Antibody variants against the septation ring formation regulator EzrA

The target was EzrA from Canibacter oris, possibly a single domain of it: MEKLNEFLQEYDNEALSAELQELQERYTDLRRIERDTVKYSASKRMLSQIRAELDTVAASLQRIERELALRERQAVLV

The starting antibody Fv, numbered sequentially along each chain, was: VH: EVQLVESGGGLVQPGGSLRLSCAASGFLIKFSTIHWVRQAPGKGLEWVGAINTRRGTINYADSVKGRFTISADTSKNTAYLQMNSLRAEDTAVYYCARQSREPLSKLLDYWGQGTLVTVSS VL: DIQMTQSPSSLSASVGDRVTITCRASQVINNQLAWYQQKPGKAPKLLIYAASILQSGVPSRFSGSGSGTDFTLTISSLQPEDFATYYCQQGKSYPLTFGQGTKVEIK

Predicted structure:
């Protein structure tokens, strides 16, 4: 819903960019743990939890990227 | 299904120590911030502290700083609250709670059932 | 620290009533506010986050409004299972702080 995007509008570009970097680092770590889990015979349950976390992080990345892109478009139109 | 289960509460004398555990299932605490919140009998909710397990950053309420220590063992998917130099005013039900996955949010979407700590002589 | 002040401390209401609970922050918290419901002997349950967004599984009779410092939780038609204590909480900065609670009782 657009109300979730309103939440991000309360933050400046510096705060959004810092959160984006944090989420990108988290995504990279989760991908490494996913690969290690597949390679070293971890449980199917653990793999499912890792992939659910990856999906959540990916969705959050897209929301912040969309907000920053909208702000950049508005700045160009000025 | 996301679940948090606290344990380790009990009766202890003033000046004593207890260690509480918060066992998580259905999510990885490694990528979570876990909060401790307490509620004295008949009173409201008081934030105690939090650990961001990925960053290793820990924050405490002033009322417990220097006496309580928050930690986590990601291999056990468990967070801990070590309580030292306990006082009567620390008597409360202690909850652990997960910070929402919503970006930039410090809101608590899942809570454990709580464990009672009684500090009495 | 950001202080959260709830009003009223308690209220009595009948099934079907519209109930309004207010919460005020001592500093601007934007929309960084949550509402929790707590029944006796149970953990708090998140109802509303970001001031106005319903948590999954929460009935639509609950609504939240407000921004900045003044916030409202509304129950449009009170049901028997809604008799509980309600807390607001700011999530803008540490220490996280809660309102003192509003006990909603049957009339």
């Amino acid at each position: 819903m657009e109300k979730l995007n309103e939440f991000l509008q309360e933050y400046d570009n510096e705060a959004l960019s810092a959160e984006l970097q944090e989420l990108q680092e988290r995504y990279t770590d989760l991908r490494r743990i996913e690969r290690d889990t597949v390679k070293y015979s971890a449980s199917k349950r653990m793999l499912s939890q890792i992939r659910a976390e990856l999906d959540t992080v990916a969705a959050s990345l897209q929301r912040i990227e969309r907000e920053l892109a909208l702000r950049e478009r508005q700045a160009v139109l000025v | 299904e996301v679940q948090l289960v606290e344990s380790g509460g009990g009766l202890v004398q003033p000046g004593g120590s207890l260690r509480l555990s918060c066992a998580a299932s259905g999510f990885l605490i490694k990528f979570s911030t876990i909060h401790w919140v307490r509620q004295a009998p008949g009173k409201g909710l008081e934030w105690v502290g939090a650990i961001n397990t990925r960053r290793g950053t820990i924050n405490y309420a002033d009322s417990v700083k220097g006496r309580f220590t928050i930690s986590a063992d990601t291999s056990k998917n468990t967070a801990y609250l070590q309580m030292n130099s306990l006082r009567a005013e620390d008597t409360a039900v202690y909850y652990c709670a997960r910070q929402s996955r919503e970006p930039l949010s410090k809101l608590l979407d899942y809570w454990g059932q709580g464990t009672l700590v009684t500090v009495s002589s | 620290d950001i202080q959260m002040t709830q009003s009223p401390s308690s209220l009595s209401a009948s099934v079907g009533d519209r109930v309004t609970i207010t919460c005020r922050a001592s500093q601007v918290i934007n929309n960084q506010l949550a509402w929790y419901q707590q029944k006796p002997g149970k953990a708090p349950k998140l109802l509303i986050y970001a001031a106005s967004i319903l948590q999954s599984g929460v009935p639509s009779r609950f609504s939240g409004s407000g921004s900045g410092t003044d916030f409202t939780l509304t129950i449009s038609s009170l049901q028997p299972e809604d008799f509980a204590t309600y807390y607001c909480q700011q999530g803008k900065s540490y220490p996280l702080t809660f309102g003192q609670g509003t006990k909603v009782e049957i009339k």

All structures and binding effects here were predicted by computation, and none was measured.

The first variant swapped heavy-chain R to D at position 54 and P to R at position 103, and light-chain I to L at position 53. Predicted affinity fell sharply. No reliable complex could be modelled, so the new contacts were unknown. R54 had formed salt bridges with target E22, E25 and D29, which an aspartate would probably repel, while P103 had packed against target E19, S60 and I64. The starting design remained the current lead.

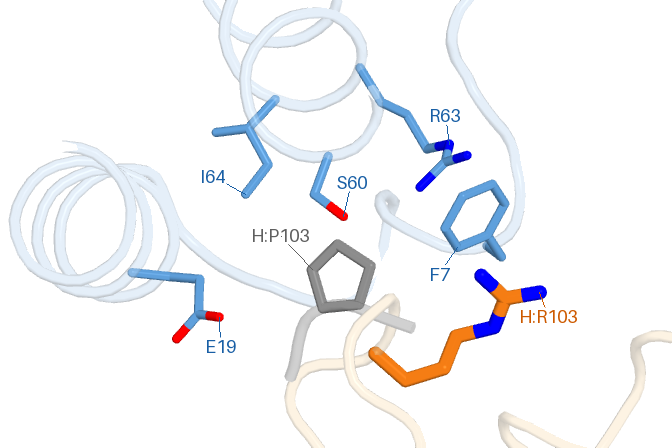
Heavy-chain P to R at position 103 with target F7, E19, S60, R63 and I64; close-ups show the old side chain gray, the new one orange and target residues blue. The close-ups each come from a single predicted structure, whose polar contacts are dashed; a bond that most other predictions lack is treated as absent in the text.

Next came heavy-chain R to P at position 54 and R to D at position 101. A large fall in predicted affinity followed, again without a dependable pose. Proline could not replace the salt bridges of R54, and aspartate reversed the charge that had paired R101 with target E53. Either loss could have mattered.

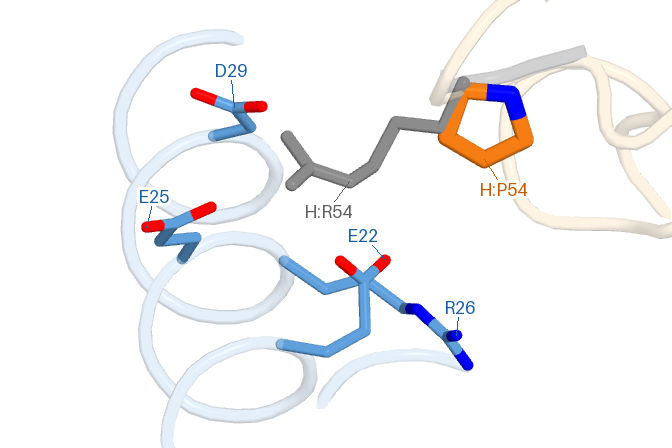
Heavy-chain R to P at position 54, overlaid on the earlier pose, with target E22, E25, R26 and D29.

With heavy-chain N to Y at position 52 and S to V at position 105, predicted affinity rose. N52, in CDR-H2, had made no lasting contact, whereas the longer tyrosine hydrogen-bonded to target E22 and R26 and packed on E22. In CDR-H3, valine gave target F7 a nonpolar partner where serine had only grazed it. Both swaps plausibly filled unused space, and this variant became the current lead.

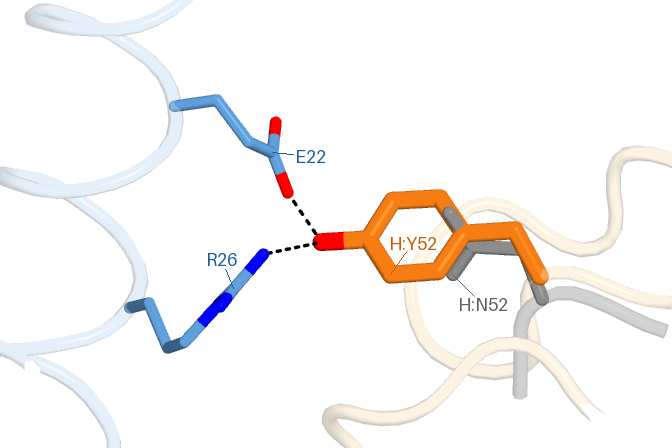
Heavy-chain N to Y at position 52, with target E22 and R26.

Heavy-chain T to Y at position 33 and T to V at position 53 were then tried together, and predicted affinity rose. Neither position held a steady target contact before or after. Light-chain N30 picked up packing on target E10, but the contacts did not clearly explain the gain. Both swaps were carried forward.

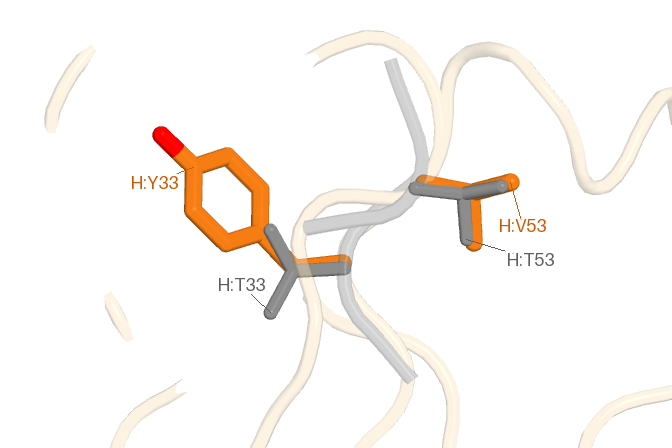
Heavy-chain T to Y at position 33 and T to V at position 53, with no target residue close enough to draw.

In CDR-H3, heavy-chain P to L at position 103 was combined with L to R at position 104. Predicted affinity fell steeply. L103 kept much of the proline's packing, trading target R63 for L8, and R104 still lay against target Y11 and E19 while adding a salt bridge to E19. The contacts gave little warning, though losing the rigid proline may have altered the loop.

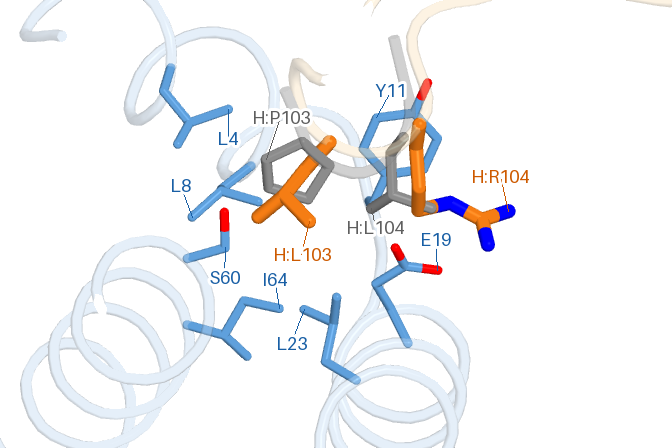
Heavy-chain P to L at position 103 and L to R at position 104, with target L4, L8, Y11, E19, L23, S60 and I64.

Swapping heavy-chain K to M at position 30 and R to H at position 54 brought a large fall in predicted affinity. Methionine removed a positive charge near target R32 and packed on I33, which looked helpful. However, the shorter, mostly neutral histidine contacted only target D29, giving up the arginine's salt bridges across the acidic patch. That was the likelier cause.

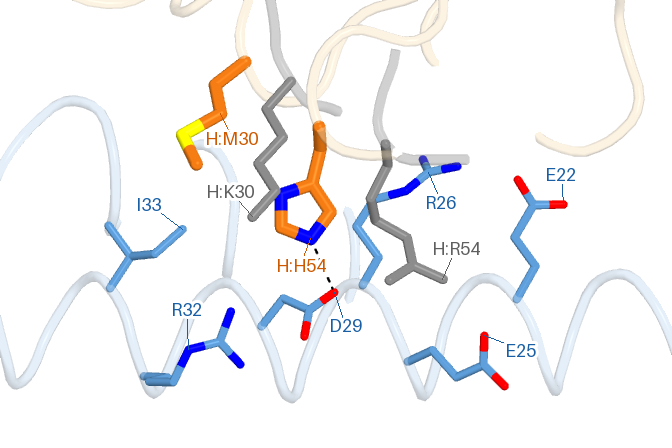
Heavy-chain R to H at position 54 and K to M at position 30, with target E22, E25, R26, D29, R32 and I33.

Light-chain Q to W at position 32 and Y to L at position 49 left predicted affinity about level. Q32 had packed on target F7 and hydrogen-bonded to Y11, while tryptophan packed on E10 and Y11 instead. The framework leucine at 49 scarcely reached target L4, on which the tyrosine had rested. Gains and losses may have cancelled, and the current lead was kept.

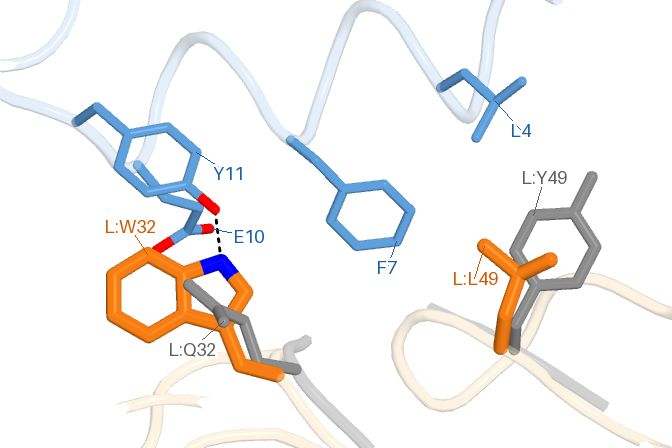
Light-chain Q to W at position 32 and Y to L at position 49, with target L4, F7, E10 and Y11.

After heavy-chain F to V at position 27 and R to H at position 101, predicted affinity fell. Either residue at 27 only brushed target Q49 and E53. H101 still packed on target T56 but lost the salt bridge to E53, and the backbone bond from heavy-chain L28 to E53 also disappeared. Weaker anchoring at E53 was a reasonable explanation.

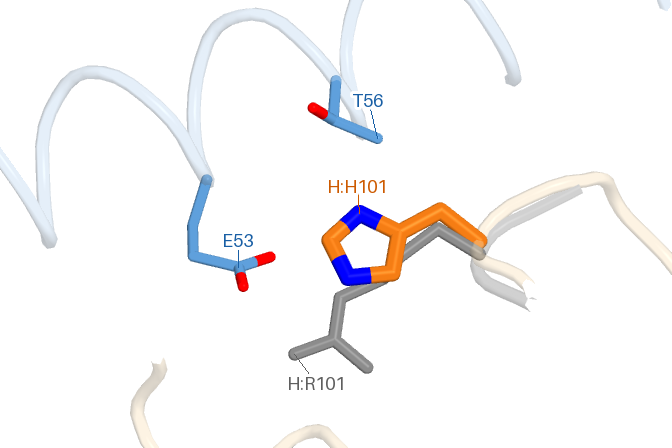
Heavy-chain R to H at position 101, with target E53 and T56.

The next variant carried heavy-chain P to Q at position 103 and light-chain Q to M at position 32, and its predicted affinity fell a long way. Proline had nestled among target E19, S60, R63 and I64, but the flexible, polar glutamine kept only E19. M32 packed on target Y11 without hydrogen-bonding to it. Since W32 had shed that bond with no net cost, the proline was the stronger suspect.

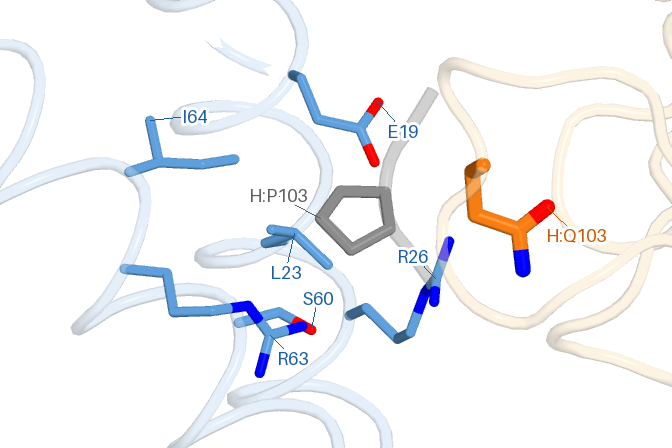
Heavy-chain P to Q at position 103, with target E19, L23, R26, S60, R63 and I64.

Heavy-chain F to Q at position 31 and R to M at position 55 produced a fall in predicted affinity. The CDR-H1 phenylalanine had covered target R26, D29, L30 and I33. Glutamine hydrogen-bonded to R26, displacing the bond from heavy-chain Y52, but left D29 and I33 uncovered. Uncharged M55 made no stable contact where arginine had paired with target E22 and E25. Both packing and charge pairing probably suffered.

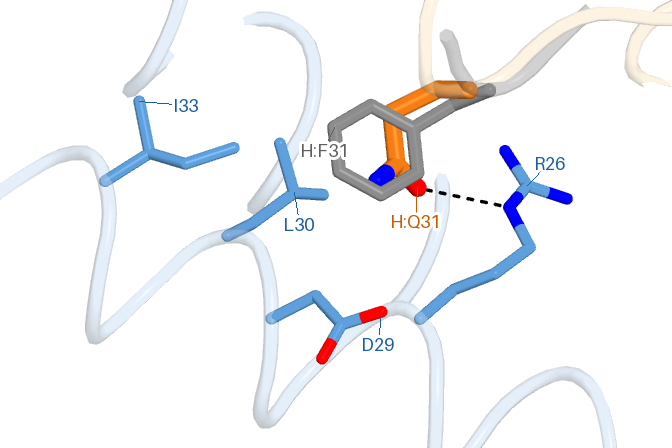
Heavy-chain F to Q at position 31, with target R26, D29, L30 and I33.

Another variant joined heavy-chain I to T at position 58 and K to R at position 106 with light-chain N to S at position 31. Predicted affinity rose. The heavy-chain positions had no persistent target contact either way. In CDR-L1, S31 kept the packing on target F7 and added side-chain and backbone hydrogen bonds to E10, perhaps because the smaller residue allowed a closer approach. Its share of the gain was not isolated, and all the swaps entered the current lead.

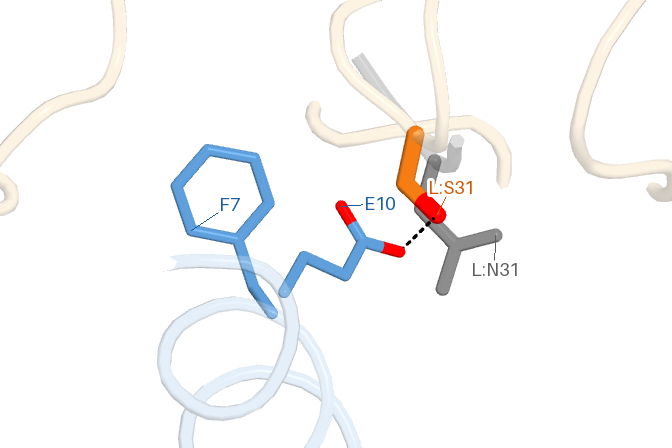
Light-chain N to S at position 31, with target F7 and E10.

Heavy-chain Y to N at position 52 and V to T at position 53, with light-chain S to N at position 31, restored the starting residues at those sites. Predicted affinity fell heavily. N52 hardly reached target E22 and lost R26, while light-chain N31 still hydrogen-bonded to target E10 but lacked the backbone bond. Position 53 stayed out of contact. This supported the earlier swaps as a group without ranking them.

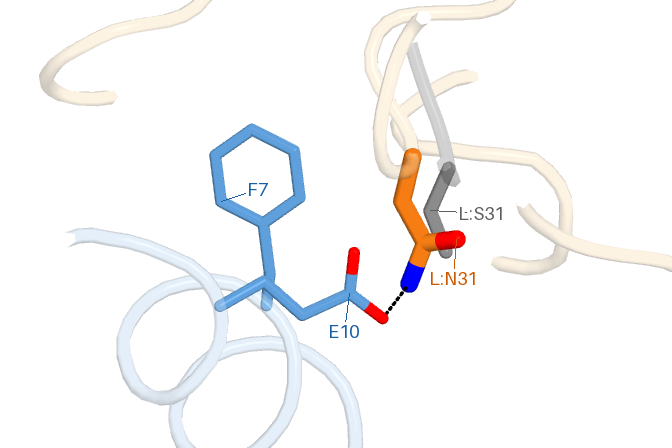
Light-chain S to N at position 31, with target F7 and E10.

When heavy-chain R to Y at position 54 accompanied E to M at position 102, predicted affinity fell sharply. The model found no trustworthy binding arrangement. Neutral replacements could sustain neither the salt bridges of R54 nor the one between E102 and target R63, so lost charge pairing was a likely reason.

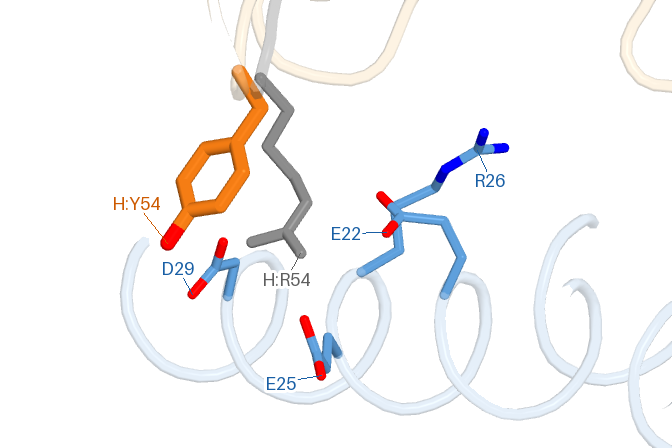
Heavy-chain R to Y at position 54, overlaid on the earlier pose, with target E22, E25, R26 and D29.

With heavy-chain L to F at position 104 and light-chain A to W at position 50, predicted affinity fell. F104 reached target L8 and L16 as well as Y11 and E19, and W50 packed on target F7 as alanine had. Meanwhile, light-chain S31 lost its packing on F7 and its backbone bond to target E10. The larger rings may have displaced well-fitted neighbours.

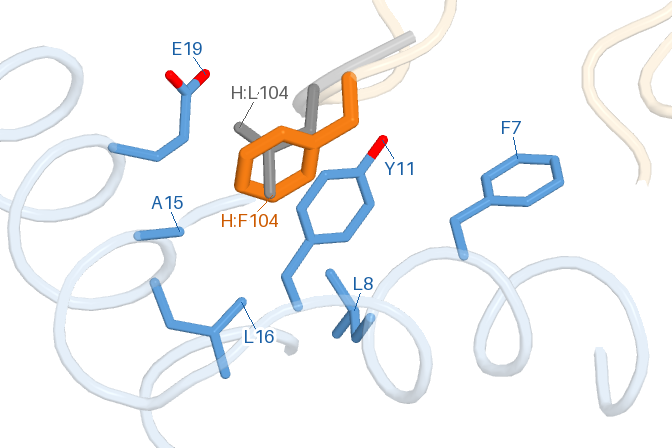
Heavy-chain L to F at position 104, with target F7, L8, Y11, A15, L16 and E19.

Heavy-chain F to Y at position 31 was paired with light-chain Q to V at position 32. A fall in predicted affinity resulted. The tyrosine hydrogen-bonded to target D29 but no longer packed on I33, and heavy-chain R54 lost its salt bridge to D29, although heavy-chain K30 gained one. V32 kept target F7 but lost Y11. As with glutamine at heavy-chain 31, a new polar contact apparently did not repay the disturbed packing.

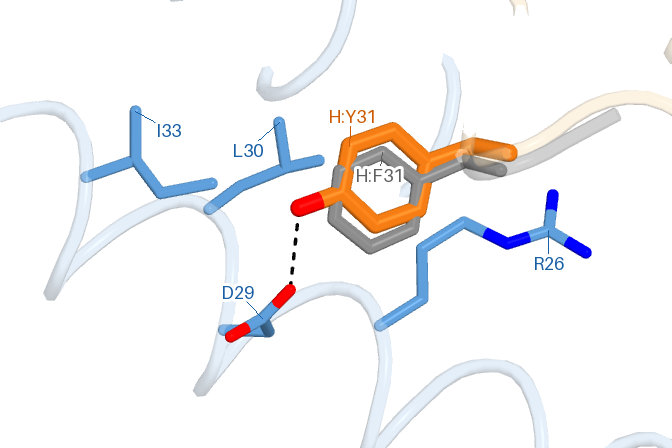
Heavy-chain F to Y at position 31, with target R26, D29, L30 and I33.

Tyrosines came in through heavy-chain R to Y at position 55 and V to Y at position 105, and predicted affinity fell markedly. Y55 exchanged salt bridges to target E22 and E25 for hydrogen bonds, and neighbouring R54 lost its bridge to E25. Y105 packed on target F7 and L4, but heavy-chain E102 lost L4. Reduced charge pairing and crowding could both have contributed.

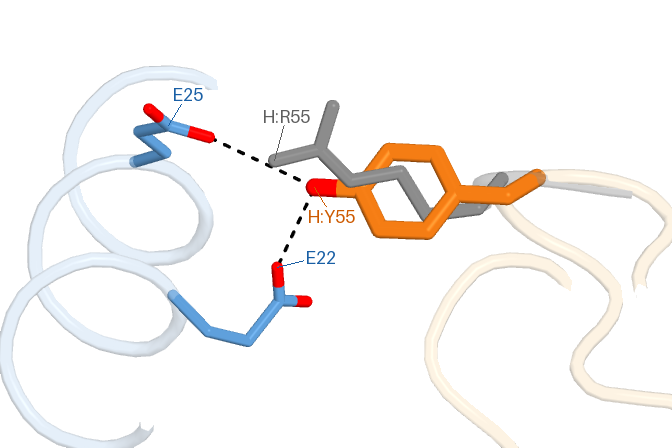
Heavy-chain R to Y at position 55, with target E22 and E25.

Heavy-chain L to G at position 104 and light-chain Q to L at position 32 gave a large fall in predicted affinity. Glycine offered a backbone bond to target Y11 but no side chain to pack on Y11 and E19. Light-chain L32 retained target F7 without bonding to Y11. The swaps thus stripped side-chain contacts from the same target tyrosine, which probably hurt.

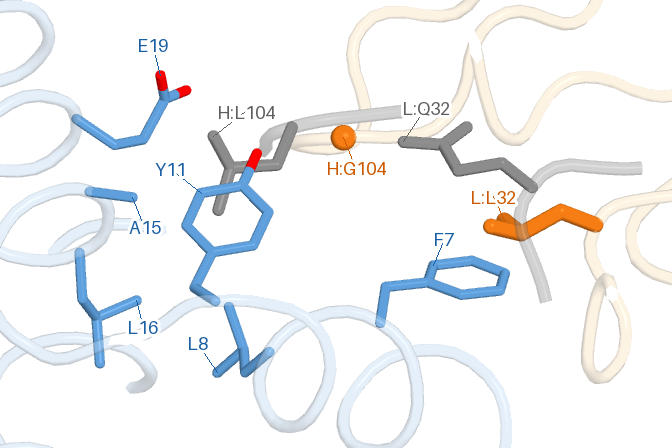
Heavy-chain L to G at position 104 and light-chain Q to L at position 32, with target F7, L8, Y11, A15, L16 and E19.

The best design overall carried heavy-chain Y33, Y52, V53, T58, V105 and R106 with light-chain S31, and its predicted affinity was far above that of the start. Its sequences were: VH: EVQLVESGGGLVQPGGSLRLSCAASGFLIKFSYIHWVRQAPGKGLEWVGAIYVRRGTTNYADSVKGRFTISADTSKNTAYLQMNSLRAEDTAVYYCARQSREPLVRLLDYWGQGTLVTVSS VL: DIQMTQSPSSLSASVGDRVTITCRASQVINSQLAWYQQKPGKAPKLLIYAASILQSGVPSRFSGSGSGTDFTLTISSLQPEDFATYYCQQGKSYPLTFGQGTKVEIK

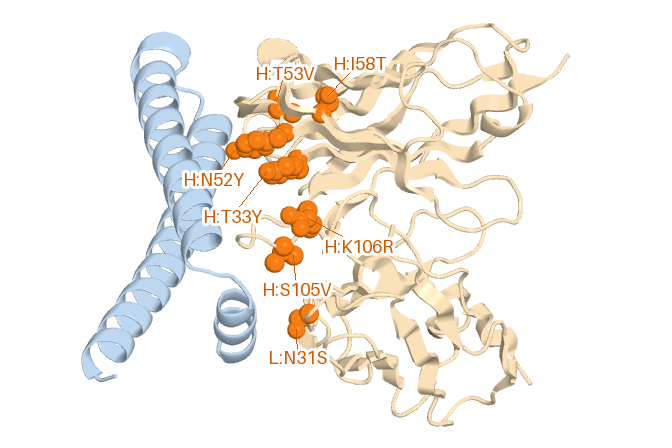
The final complex, with the target pale blue, the binder pale orange and side chains that differ from the start as orange spheres.

Against this target, the predictions favored complementary charges: heavy-chain R54 and R55 facing target E22, E25 and D29, R101 facing E53, and E102 facing R63. They also favored a tyrosine at heavy-chain 52, long enough to hydrogen-bond to target E22 and R26, and a phenylalanine at heavy-chain 31 to cover target L30 and I33.

In CDR-H3, the preferred side chains were nonpolar and modest in size: P103 against target E19, L23, S60 and I64, L104 against Y11 and E19, and V105 against F7. On the light chain, small S31 bonded to target E10 and A50 rested on F7, while position 32 accepted glutamine or, in one pairing, tryptophan.

The predictions argued against removing the interface charges, replacing the proline, putting polar groups at heavy-chain 31, or greatly changing side-chain size at heavy-chain 104. Extra contacts offered little when existing ones were displaced. Because the swaps always came in groups, each single-position preference remained an inference.